The target is an immunity protein 45 domain-containing protein from Hyphomicrobiales.

Target sequence: MSLIRLADWPDSMIYTGMRLRFPAILPYEDWVEFMLVVIPDQENALLVATGYKAGRIPQVLPPDAGPTGAVSCKWLMENWTKWVFPSTPPEQVWVVPAADPPSAAQ

Starting nanobody (VHH), numbered sequentially along the chain: EVQLVESGGGQVETGGSLRLSCQASGSFANANAMAWFRQRPGKEREFVATIQTSDGSTTYGSSVKGRFTISRDNAKSTVYLQMNSLKPEDTAVYYCYAVKGAFHSWGQGTQVTVSS

In silico complex, binder last:
Amino acid sequence: MSLIRLADWPDSMIYTGMRLRFPAILPYEDWVEFMLVVIPDQENALLVATGYKAGRIPQVLPPDAGPTGAVSCKWLMENWTKWVFPSTPPEQVWVVPAADPPSAAQ
Amino acid sequence: EVQLVESGGGQVETGGSLRLSCQASGSFANANAMAWFRQRPGKEREFVATIQTSDGSTTYGSSVKGRFTISRDNAKSTVYLQMNSLKPEDTAVYYCYAVKGAFHSWGQGTQVTVSS
């Protein structure tokens, strides 16, 4: 299944449970995924979904990024290097949709 | 559960036209956006065009702007891609794509072959 770049994402919004996959540098691995989550007080945040830093919340997003549970793709493109990850331009970010329901492990 | 069904692919000579269709069903019948992507031989899948359900706005890839038109028939939950002035470089498998909230679906793809 092919992924789509953030710059080419067809919808205007990214929703909770979706992940942003991009090339990273230390202290992260060569690639990392940040997941959009909602934290207490109804704020949007990015949670590290992969690697040794998984489970940490490096960024709480401002209200102008979008309503609770959704973040504007335009806002992300315009504010990526300031708010999310300065080492990686937003043109290198891929969108990972929410996972299908899991099945039993094989 | 929900499928996107493409049709309208085929072979056409350079300079010709084709119209692709993609019918959405189930939860994707009212998708937030529908789009076309294509995969040319030996290349990764690339953006072609998108249309937003809310306001009908469209965006096109630079290689197809001015030649391709995306449109939607709300009553049929169907998106179209009108491809005019076709070139051999447009030879690809064309995929319909739909997004609804955090979820998405790909169509099976339809082959378009443009002969010189």
């Amino acid at each position: 299944m092919s992924l789509i770049r953030l710059a080419d994402w067809p919808d205007s919004m990214i929703y909770t449970g979706m992940r942003l996959r991009f090339p990273a540098i230390l202290p992260y691995e060569d690639w990392v995924e940040f997941m959009l989550v909602v934290i207490p007080d109804q704020e949007n945040a990015l949670l590290v979904a992969t690697g040794y830093k998984a489970g940490r919340i490096p960024q709480v997003l401002p209200p102008d990024a979008g309503p609770t549970g959704a973040v504007s793709c335009k806002w992300l493109m315009e504010n990526w290097t300031k708010w999310v990850f300065p080492s990686t331009p937003p043109e290198q970010v891929w969108v990972v949709p929410a996972a299908d329901p899991p099945s039993a492990a094989q | 559960e929900v499928q996107l069904v493409e049709s309208g692919g085929g072979q056409v000579e350079t300079g010709g036209s084709l119209r692709l269709s993609c019918q959405a069903s189930g939860s994707f019948a009212n998708a937030n956006a529908m789009a076309w992507f294509r995969q040319r031989p030996g290349k990764e899948r690339e953006f072609v065009a998108t249309i937003q359900t809310s306001d009908g706005s469209t965006t096109y890839g630079s290689s197809v702007k001015g030649r391709f038109t995306i449109s939607r028939d709300n009553a049929k939950s169907t998106v179209y891609l009108q491809m005019n002035s076709l070139k051999p470089e447009d030879t690809a498998v064309y995929y319909c794509y739909a997004v609804k909230g955090a979820f998405h679906s790909w169509g099976q793809g339809t082959q378009v072959t443009v002969s010189s």

All structures and effects described here are a model's predictions, plausible but not checked by measurement.

## Mutant 1: p.Gly101Ser

Binder Gly101, in CDR3, only grazes target Tyr15 and Met18. In the prediction, p.Gly101Ser seems not to matter for binding. Serine brushes the same residues, so its small side chain apparently fits without adding anything. The starting design remains the template for the next mutant.

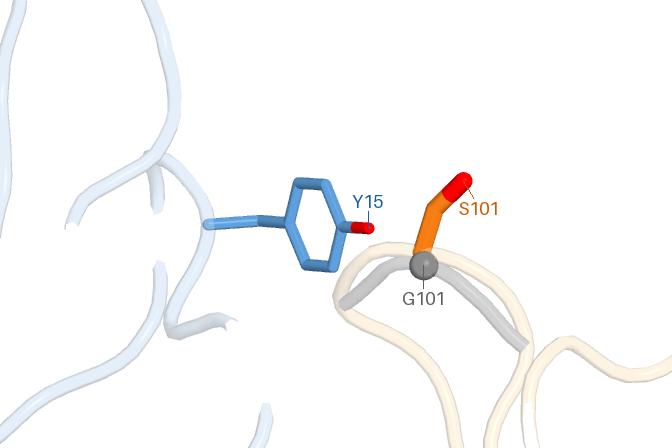
Binder p.Gly101Ser beside target Tyr15, with the old side chain in gray, the new one in orange and target residues in blue. Each close-up shows one of several predicted models, with close polar atoms joined by dashes; the text follows the consensus of the predictions, so the two can differ.

## Mutant 2: p.Val99Glu/p.Gly101Lys

Binder Val99, also in CDR3, rests against target Trp9, Pro10 and Asp11, while Gly101 skims Tyr15 and Met18. The predicted effect of p.Val99Glu/p.Gly101Lys on binding is strongly detrimental. The model cannot place the mutant reliably, and the template stays. Glutamate may suit neither the nonpolar rings nor the acidic Asp11, though the long lysine could also be responsible.

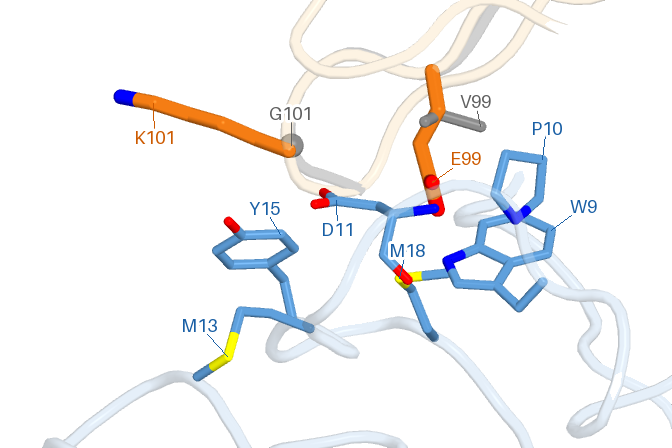
p.Val99Glu/p.Gly101Lys overlaid on the template's pose, near target Trp9, Pro10, Asp11, Tyr15 and Met18.

## Mutant 3: p.Val99Ile/p.Phe103Leu

This pair changes binder Val99, on the target's Trp9–Asp11 stretch, and CDR3 Phe103, which leans on target Ala98. If both substitutions were made, predicted binding would be compromised. No dependable pose emerges, and neither is kept. Both preserve hydrophobic character, which suggests that shape matters at one or both sites.

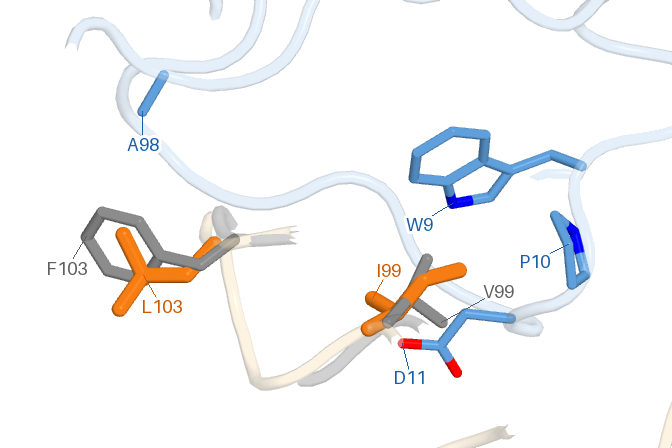
p.Val99Ile/p.Phe103Leu with target Trp9, Pro10, Asp11 and Ala98.

## Mutant 4: p.Phe103Leu/p.His104Asp

In CDR3, binder Phe103 and His104 lie against target Ala98 and Pro97, respectively. With p.Phe103Leu/p.His104Asp in place, the binder is predicted to fall far short of the template. Its position on the target is uncertain, and the pair is dropped. Losing the phenyl ring or placing a charge beside nonpolar target Pro97 could each be costly.

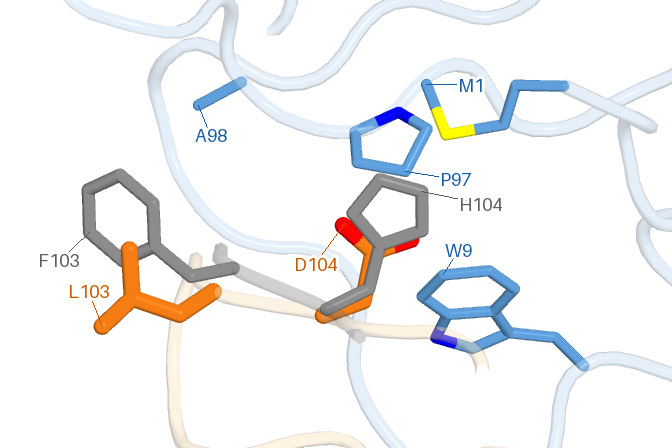
p.Phe103Leu/p.His104Asp overlaid on the template's pose, near target Met1, Trp9, Pro97 and Ala98.

## Mutant 5: p.Ala33Ser

Binder Ala33, in CDR1, touches target Pro10. Relative to the template, p.Ala33Ser is predicted to be beneficial for binding. Serine now sits against target Asp11 and hydrogen-bonds to it. In this template, the gain probably comes from giving that acidic residue a polar partner with little added bulk. The mutant becomes the new template.

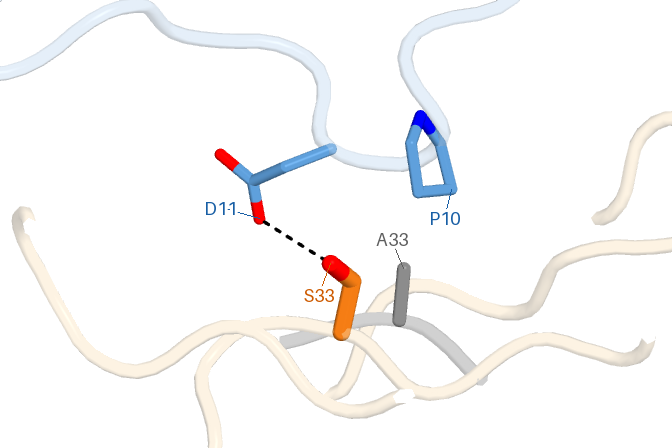
p.Ala33Ser beside target Pro10 and Asp11.

## Mutant 6: p.Asn32Leu/p.Val99Asn

Binder Asn32, in CDR1, makes only glancing contact with target Asp11 and Tyr15, and Val99 now rests on Trp9 and Asp11. In the model, p.Asn32Leu/p.Val99Asn seems to hurt binding badly. It yields no trustworthy pose and is discarded. The pair puts a greasy side chain near the target's carboxylate and a polar one against its tryptophan, and either mismatch might explain the loss.

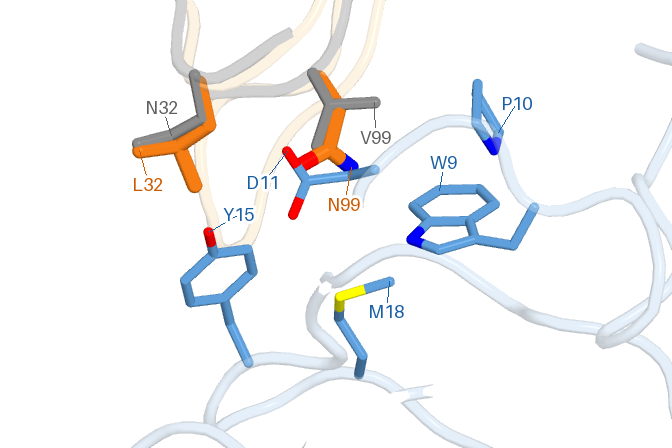
p.Asn32Leu/p.Val99Asn overlaid on the template's pose, near target Trp9, Pro10, Asp11 and Tyr15.

## Mutant 7: p.Ala35Gly/p.Gly101Ser

Binder Ala35, in CDR1, meets target Pro10, and Gly101 is at the fringe of Tyr15 and Met18. The computed effect of this pair on binding is detrimental, so the template stays.

Ser101 keeps the same faint contacts, but Gly35 makes no lasting ones. Binder Arg45, Phe47 and Ala102 also lose touch with target Ser2, Asp8 and Met18, respectively. Since p.Gly101Ser alone was neutral in the earlier template, the likelier cause is the missing methyl group at position 35, which may help seat target Pro10.

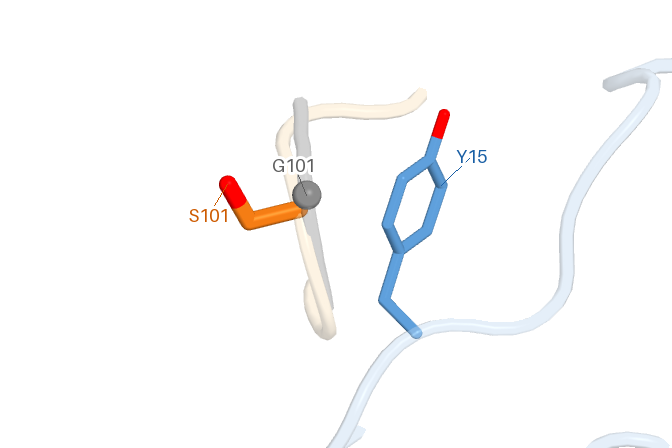
The p.Gly101Ser substitution of this mutant, beside target Tyr15.

## Mutant 8: p.Gly101Pro

Binder Gly101, lightly touching target Tyr15 and Met18, is now changed alone. If p.Gly101Pro were made, binding would be severely compromised, the model predicts. No reliable pose is found, and glycine is retained. Proline restricts the backbone and removes its amide hydrogen, so it may prevent a loop shape that glycine and serine both allow.

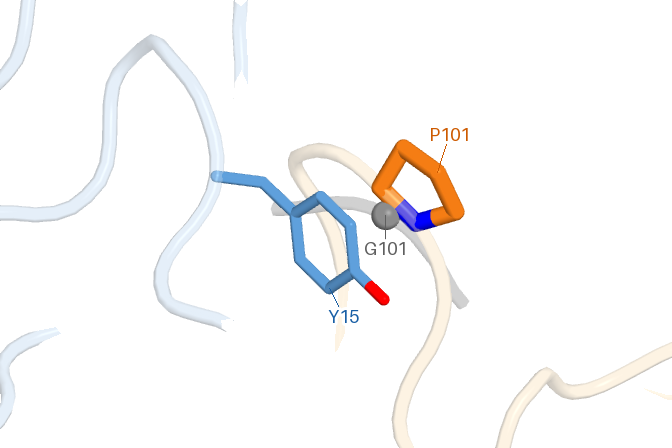
p.Gly101Pro beside target Tyr15.

## Mutant 9: p.Asn32Ile

Binder Asn32 is only loosely in touch with target Asp11 and Tyr15. With p.Asn32Ile in place, the binder is expected to underperform the template by a wide margin. Its placement becomes unreliable, and asparagine stays. A branched hydrophobic side chain may be a poor neighbor for these polar groups, or may distort CDR1. A faint contact does not mean a position is free to vary.

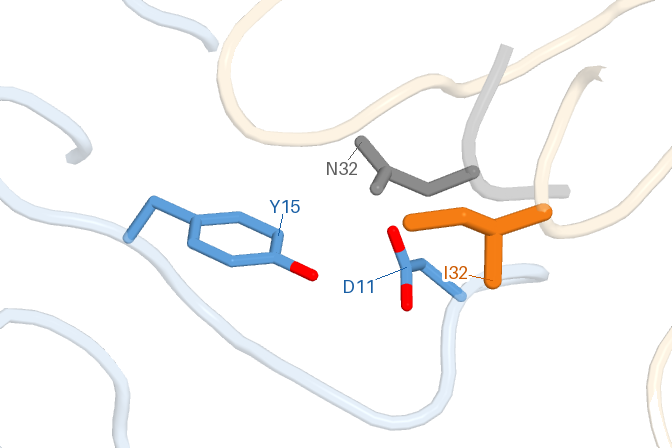
p.Asn32Ile beside target Asp11 and Tyr15.

## Mutant 10: p.Asn32Gly/p.Phe103Leu

Binder Asn32 skims target Asp11 and Tyr15, while Phe103 in this template just reaches target Ala98, Ala99 and Pro101. Relative to the template, p.Asn32Gly/p.Phe103Leu is predicted to be highly detrimental to binding. It has no credible pose and is set aside. Glycine may loosen CDR1, but p.Phe103Leu also appears in two earlier unfavorable pairs, so the blame cannot be assigned.

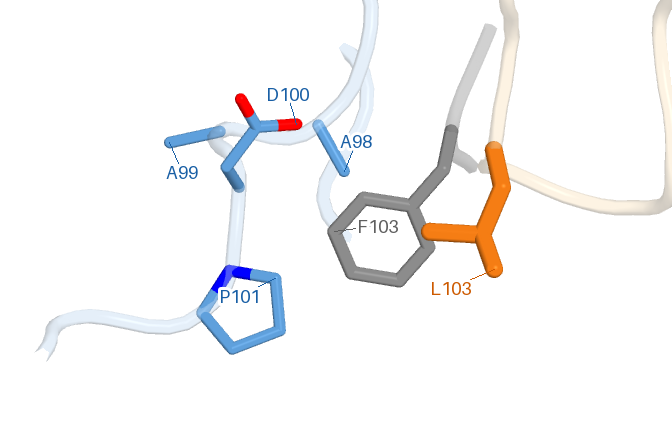
The p.Phe103Leu substitution of this mutant, with target Ala98, Ala99, Asp100 and Pro101.

## Mutant 11: p.Met34Thr/p.Ala102Pro

Binder Met34, in CDR1, has no persistent contact with the target. Ala102, in CDR3, touches target Met18 and forms a backbone-to-backbone hydrogen bond with target Ala98. In the prediction, p.Met34Thr/p.Ala102Pro seems to help binding, and both substitutions enter the template.

Thr34 likewise stays clear of the target, while Pro102 keeps the hydrogen bond and nestles against Ala98. Binder Val99 gains contact with target Tyr15, and Trp106 with Ser2, although Phe47 loses Asp8. Proline may stiffen CDR3 in a useful shape, but an indirect contribution from threonine is also possible.

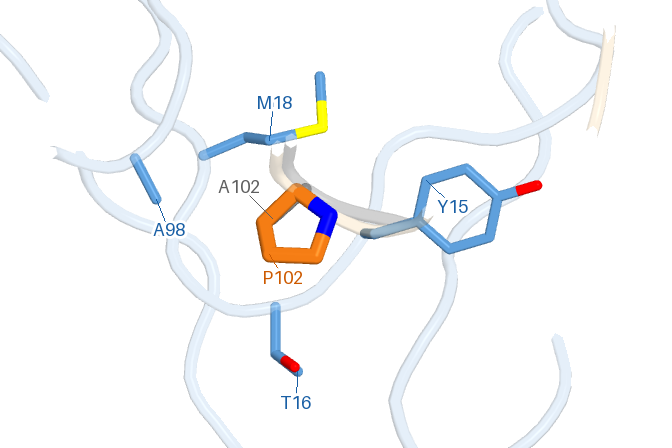
The p.Ala102Pro substitution of this mutant, with target Tyr15, Thr16, Met18 and Ala98.

## Mutant 12: p.Gly101Asp

Binder Gly101, now next to Pro102, still grazes target Tyr15 and Met18. The modelled effect of p.Gly101Asp on binding is sharply detrimental. The mutant has no convincing pose, and the template is unchanged. Aspartate is larger than the tolerated serine, and its charge would probably find little compensation beside these uncharged target residues.

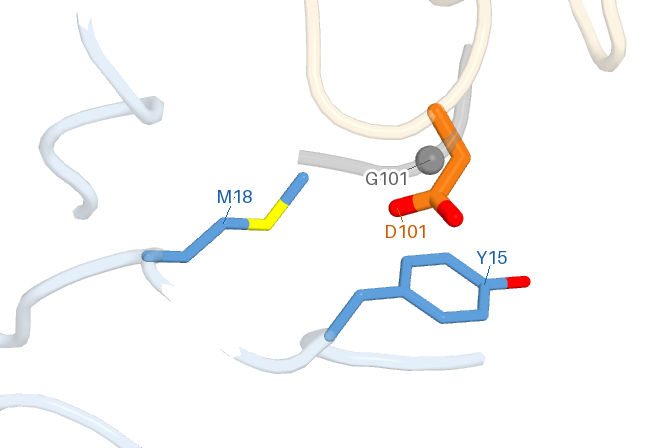
p.Gly101Asp beside target Tyr15 and Met18.

## Mutant 13: p.Val99Tyr

Binder Val99 now fits against target Trp9, Asp11 and Tyr15. If p.Val99Tyr were made, predicted binding would be greatly compromised. The model cannot settle on a pose, so valine stays. Aromatic neighbors might seem to invite another ring, but the space is probably too tight for tyrosine.

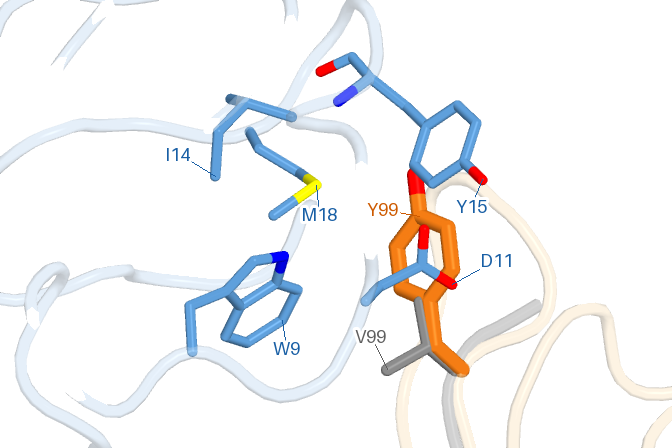
p.Val99Tyr overlaid on the template's pose, near target Trp9, Asp11, Ile14, Tyr15 and Met18.

## Mutant 14: p.Gly101Val

This substitution again replaces binder Gly101, at the margin of target Tyr15 and Met18. With p.Gly101Val in place, the binder is predicted to trail the template by a long way. It cannot be positioned with confidence and is not kept. Valine is uncharged, so charge alone cannot account for this site's sensitivity. Limited room or a need for backbone freedom better fits all the replacements tried.

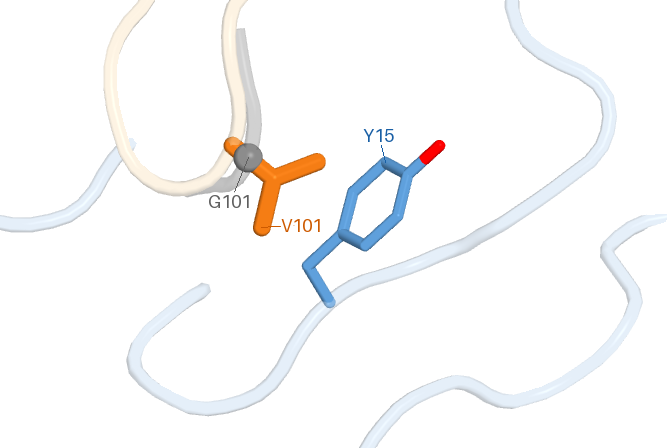
p.Gly101Val overlaid on the template's pose, beside target Tyr15.

## Mutant 15: p.His104Gly

Binder His104 now presses against target Trp9, Met18 and Pro97. Relative to the template, p.His104Gly is predicted to be beneficial for binding, and it is carried forward.

Glycine retains only a slight contact with Pro97. Elsewhere, binder Asn32 gains a hydrogen bond to target Tyr15, Phe47 regains Asp8, and Val99 trades Tyr15 for Pro10. Removing the imidazole ring may let the whole binder settle more comfortably, outweighing the local contacts lost.

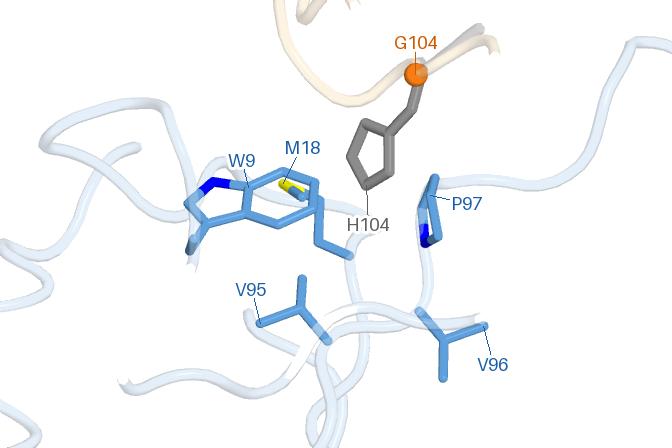
p.His104Gly with target Trp9, Met18, Val95, Val96 and Pro97.

## Mutant 16: p.Asn32Ser

Binder Asn32 now hydrogen-bonds to target Tyr15. In the model, p.Asn32Ser seems to make no real difference to binding, and the template keeps asparagine. Serine hydrogen-bonds to target Asp11 instead, apparently an even exchange. Set beside the isoleucine result, this suggests that the position suits a small polar side chain.

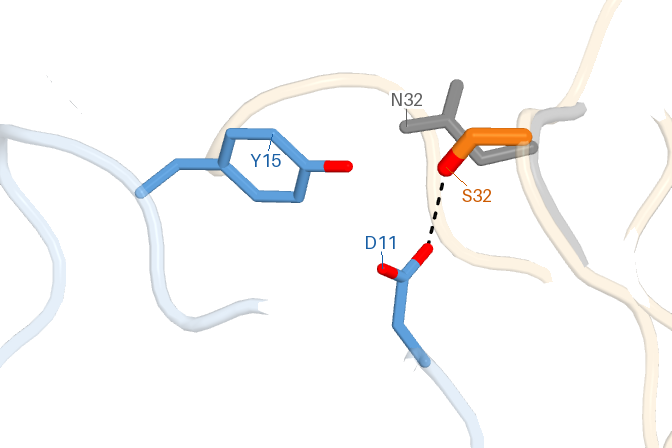
p.Asn32Ser beside target Asp11 and Tyr15.

## Mutant 17: p.Ser33Ala

Binder Ser33 touches and hydrogen-bonds to target Asp11, and this substitution restores the starting residue. The predicted effect of p.Ser33Ala on binding is neutral, so serine stays.

Alanine contacts target Pro10 and Asp11, while neighboring binder Asn32 now meets Asp11 and hydrogen-bonds to it. That compensation may explain why a serine that helped earlier is dispensable here. The value of a substitution depends on the template around it.

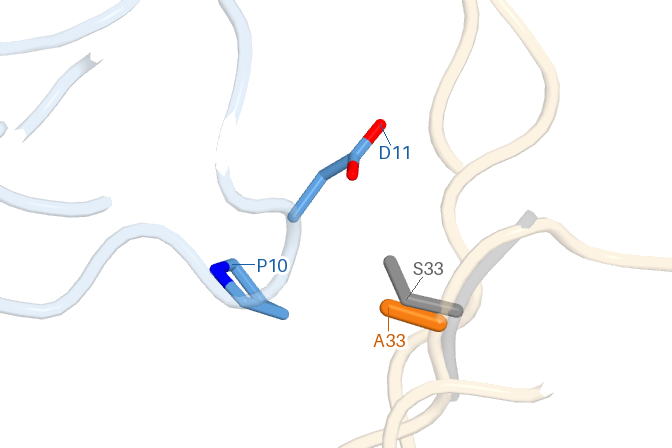
p.Ser33Ala beside target Pro10 and Asp11.

## Mutant 18: p.Ala35Met/p.Thr50Phe

Binder Ala35 and CDR2 Thr50 both flank target Pro10, and Thr50 also hydrogen-bonds to its backbone. If p.Ala35Met/p.Thr50Phe were made, binding would be expected to suffer heavily. No reliable pose remains, and the template stands. Either larger side chain could crowd target Pro10, and phenylalanine also lacks threonine's hydrogen-bonding hydroxyl.

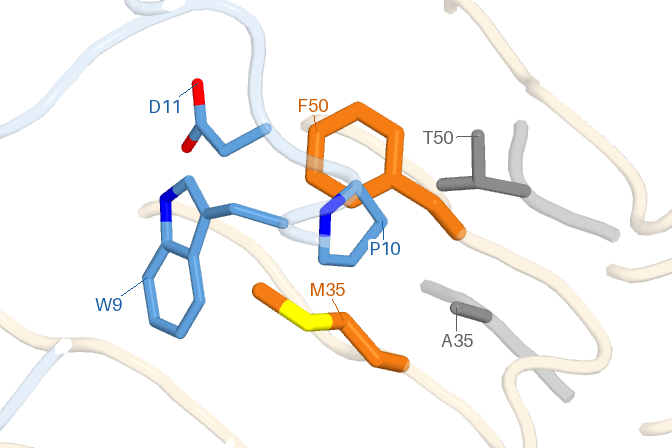
p.Ala35Met/p.Thr50Phe with target Trp9, Pro10 and Asp11.

## The resulting design

The best design overall is mutant 15, which carries p.Ala33Ser/p.Met34Thr/p.Ala102Pro/p.His104Gly. It is predicted to bind far better than the starting nanobody, and its interface is modelled with confidence.

Final sequence: EVQLVESGGGQVETGGSLRLSCQASGSFANANSTAWFRQRPGKEREFVATIQTSDGSTTYGSSVKGRFTISRDNAKSTVYLQMNSLKPEDTAVYYCYAVKGPFGSWGQGTQVTVSS

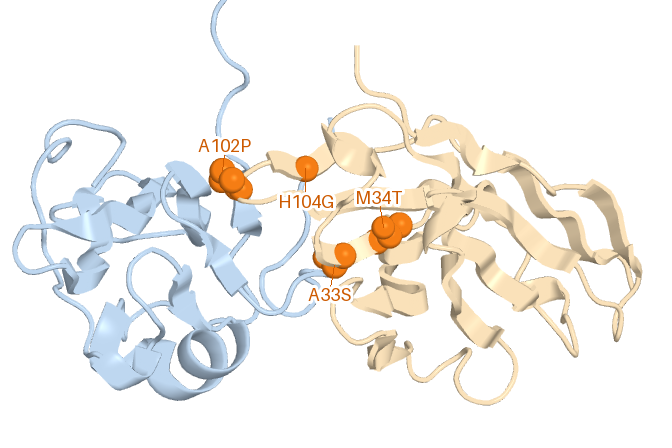
The final complex, with the target in pale blue, the binder in pale orange and the side chains that differ from the start as orange spheres.

## What this target wants

The predictions favor a close fit around the target's Trp9–Pro10–Asp11 loop. Binder Ala35, Phe37, Thr50, Tyr97 and Val99 surround Pro10, while Thr50 and Gln52 hydrogen-bond to its backbone. Alanine looks well sized at position 35, as does valine at 99. Target Asp11 and Tyr15 favor small polar partners, with asparagine or serine at binder position 32. Serine suits position 33, though alanine serves when Asn32 can engage Asp11.

The binder's framework holds the target's N-terminal segment. Phe37 and Trp106, helped by CDR3 Tyr97, give target Ile4 a hydrophobic surface. Glu44 forms a salt bridge with target Arg5, Phe47 meets Asp8, and Arg45 and Trp106 touch Ser2, the latter with a hydrogen bond to its backbone. These positions were never varied, so their importance is inferred from contacts alone.

In CDR3, the predictions favor glycine or serine at 101 and glycine at 104. Pro102, adopted together with Thr34, lies against target Met18 and Ala98 and preserves the backbone hydrogen bond to Ala98. Phe103, also on target Ala98, is prudent to keep, although leucine was never tried there alone.

The predictions argue against isoleucine at binder position 32, tyrosine at 99, and proline, valine or aspartate at 101. Less certainly, they discourage removing the methyl group at 35 or enlarging 35 and 50 together. Overall, they favor compact side chains and well-placed hydrogen bonds over added bulk.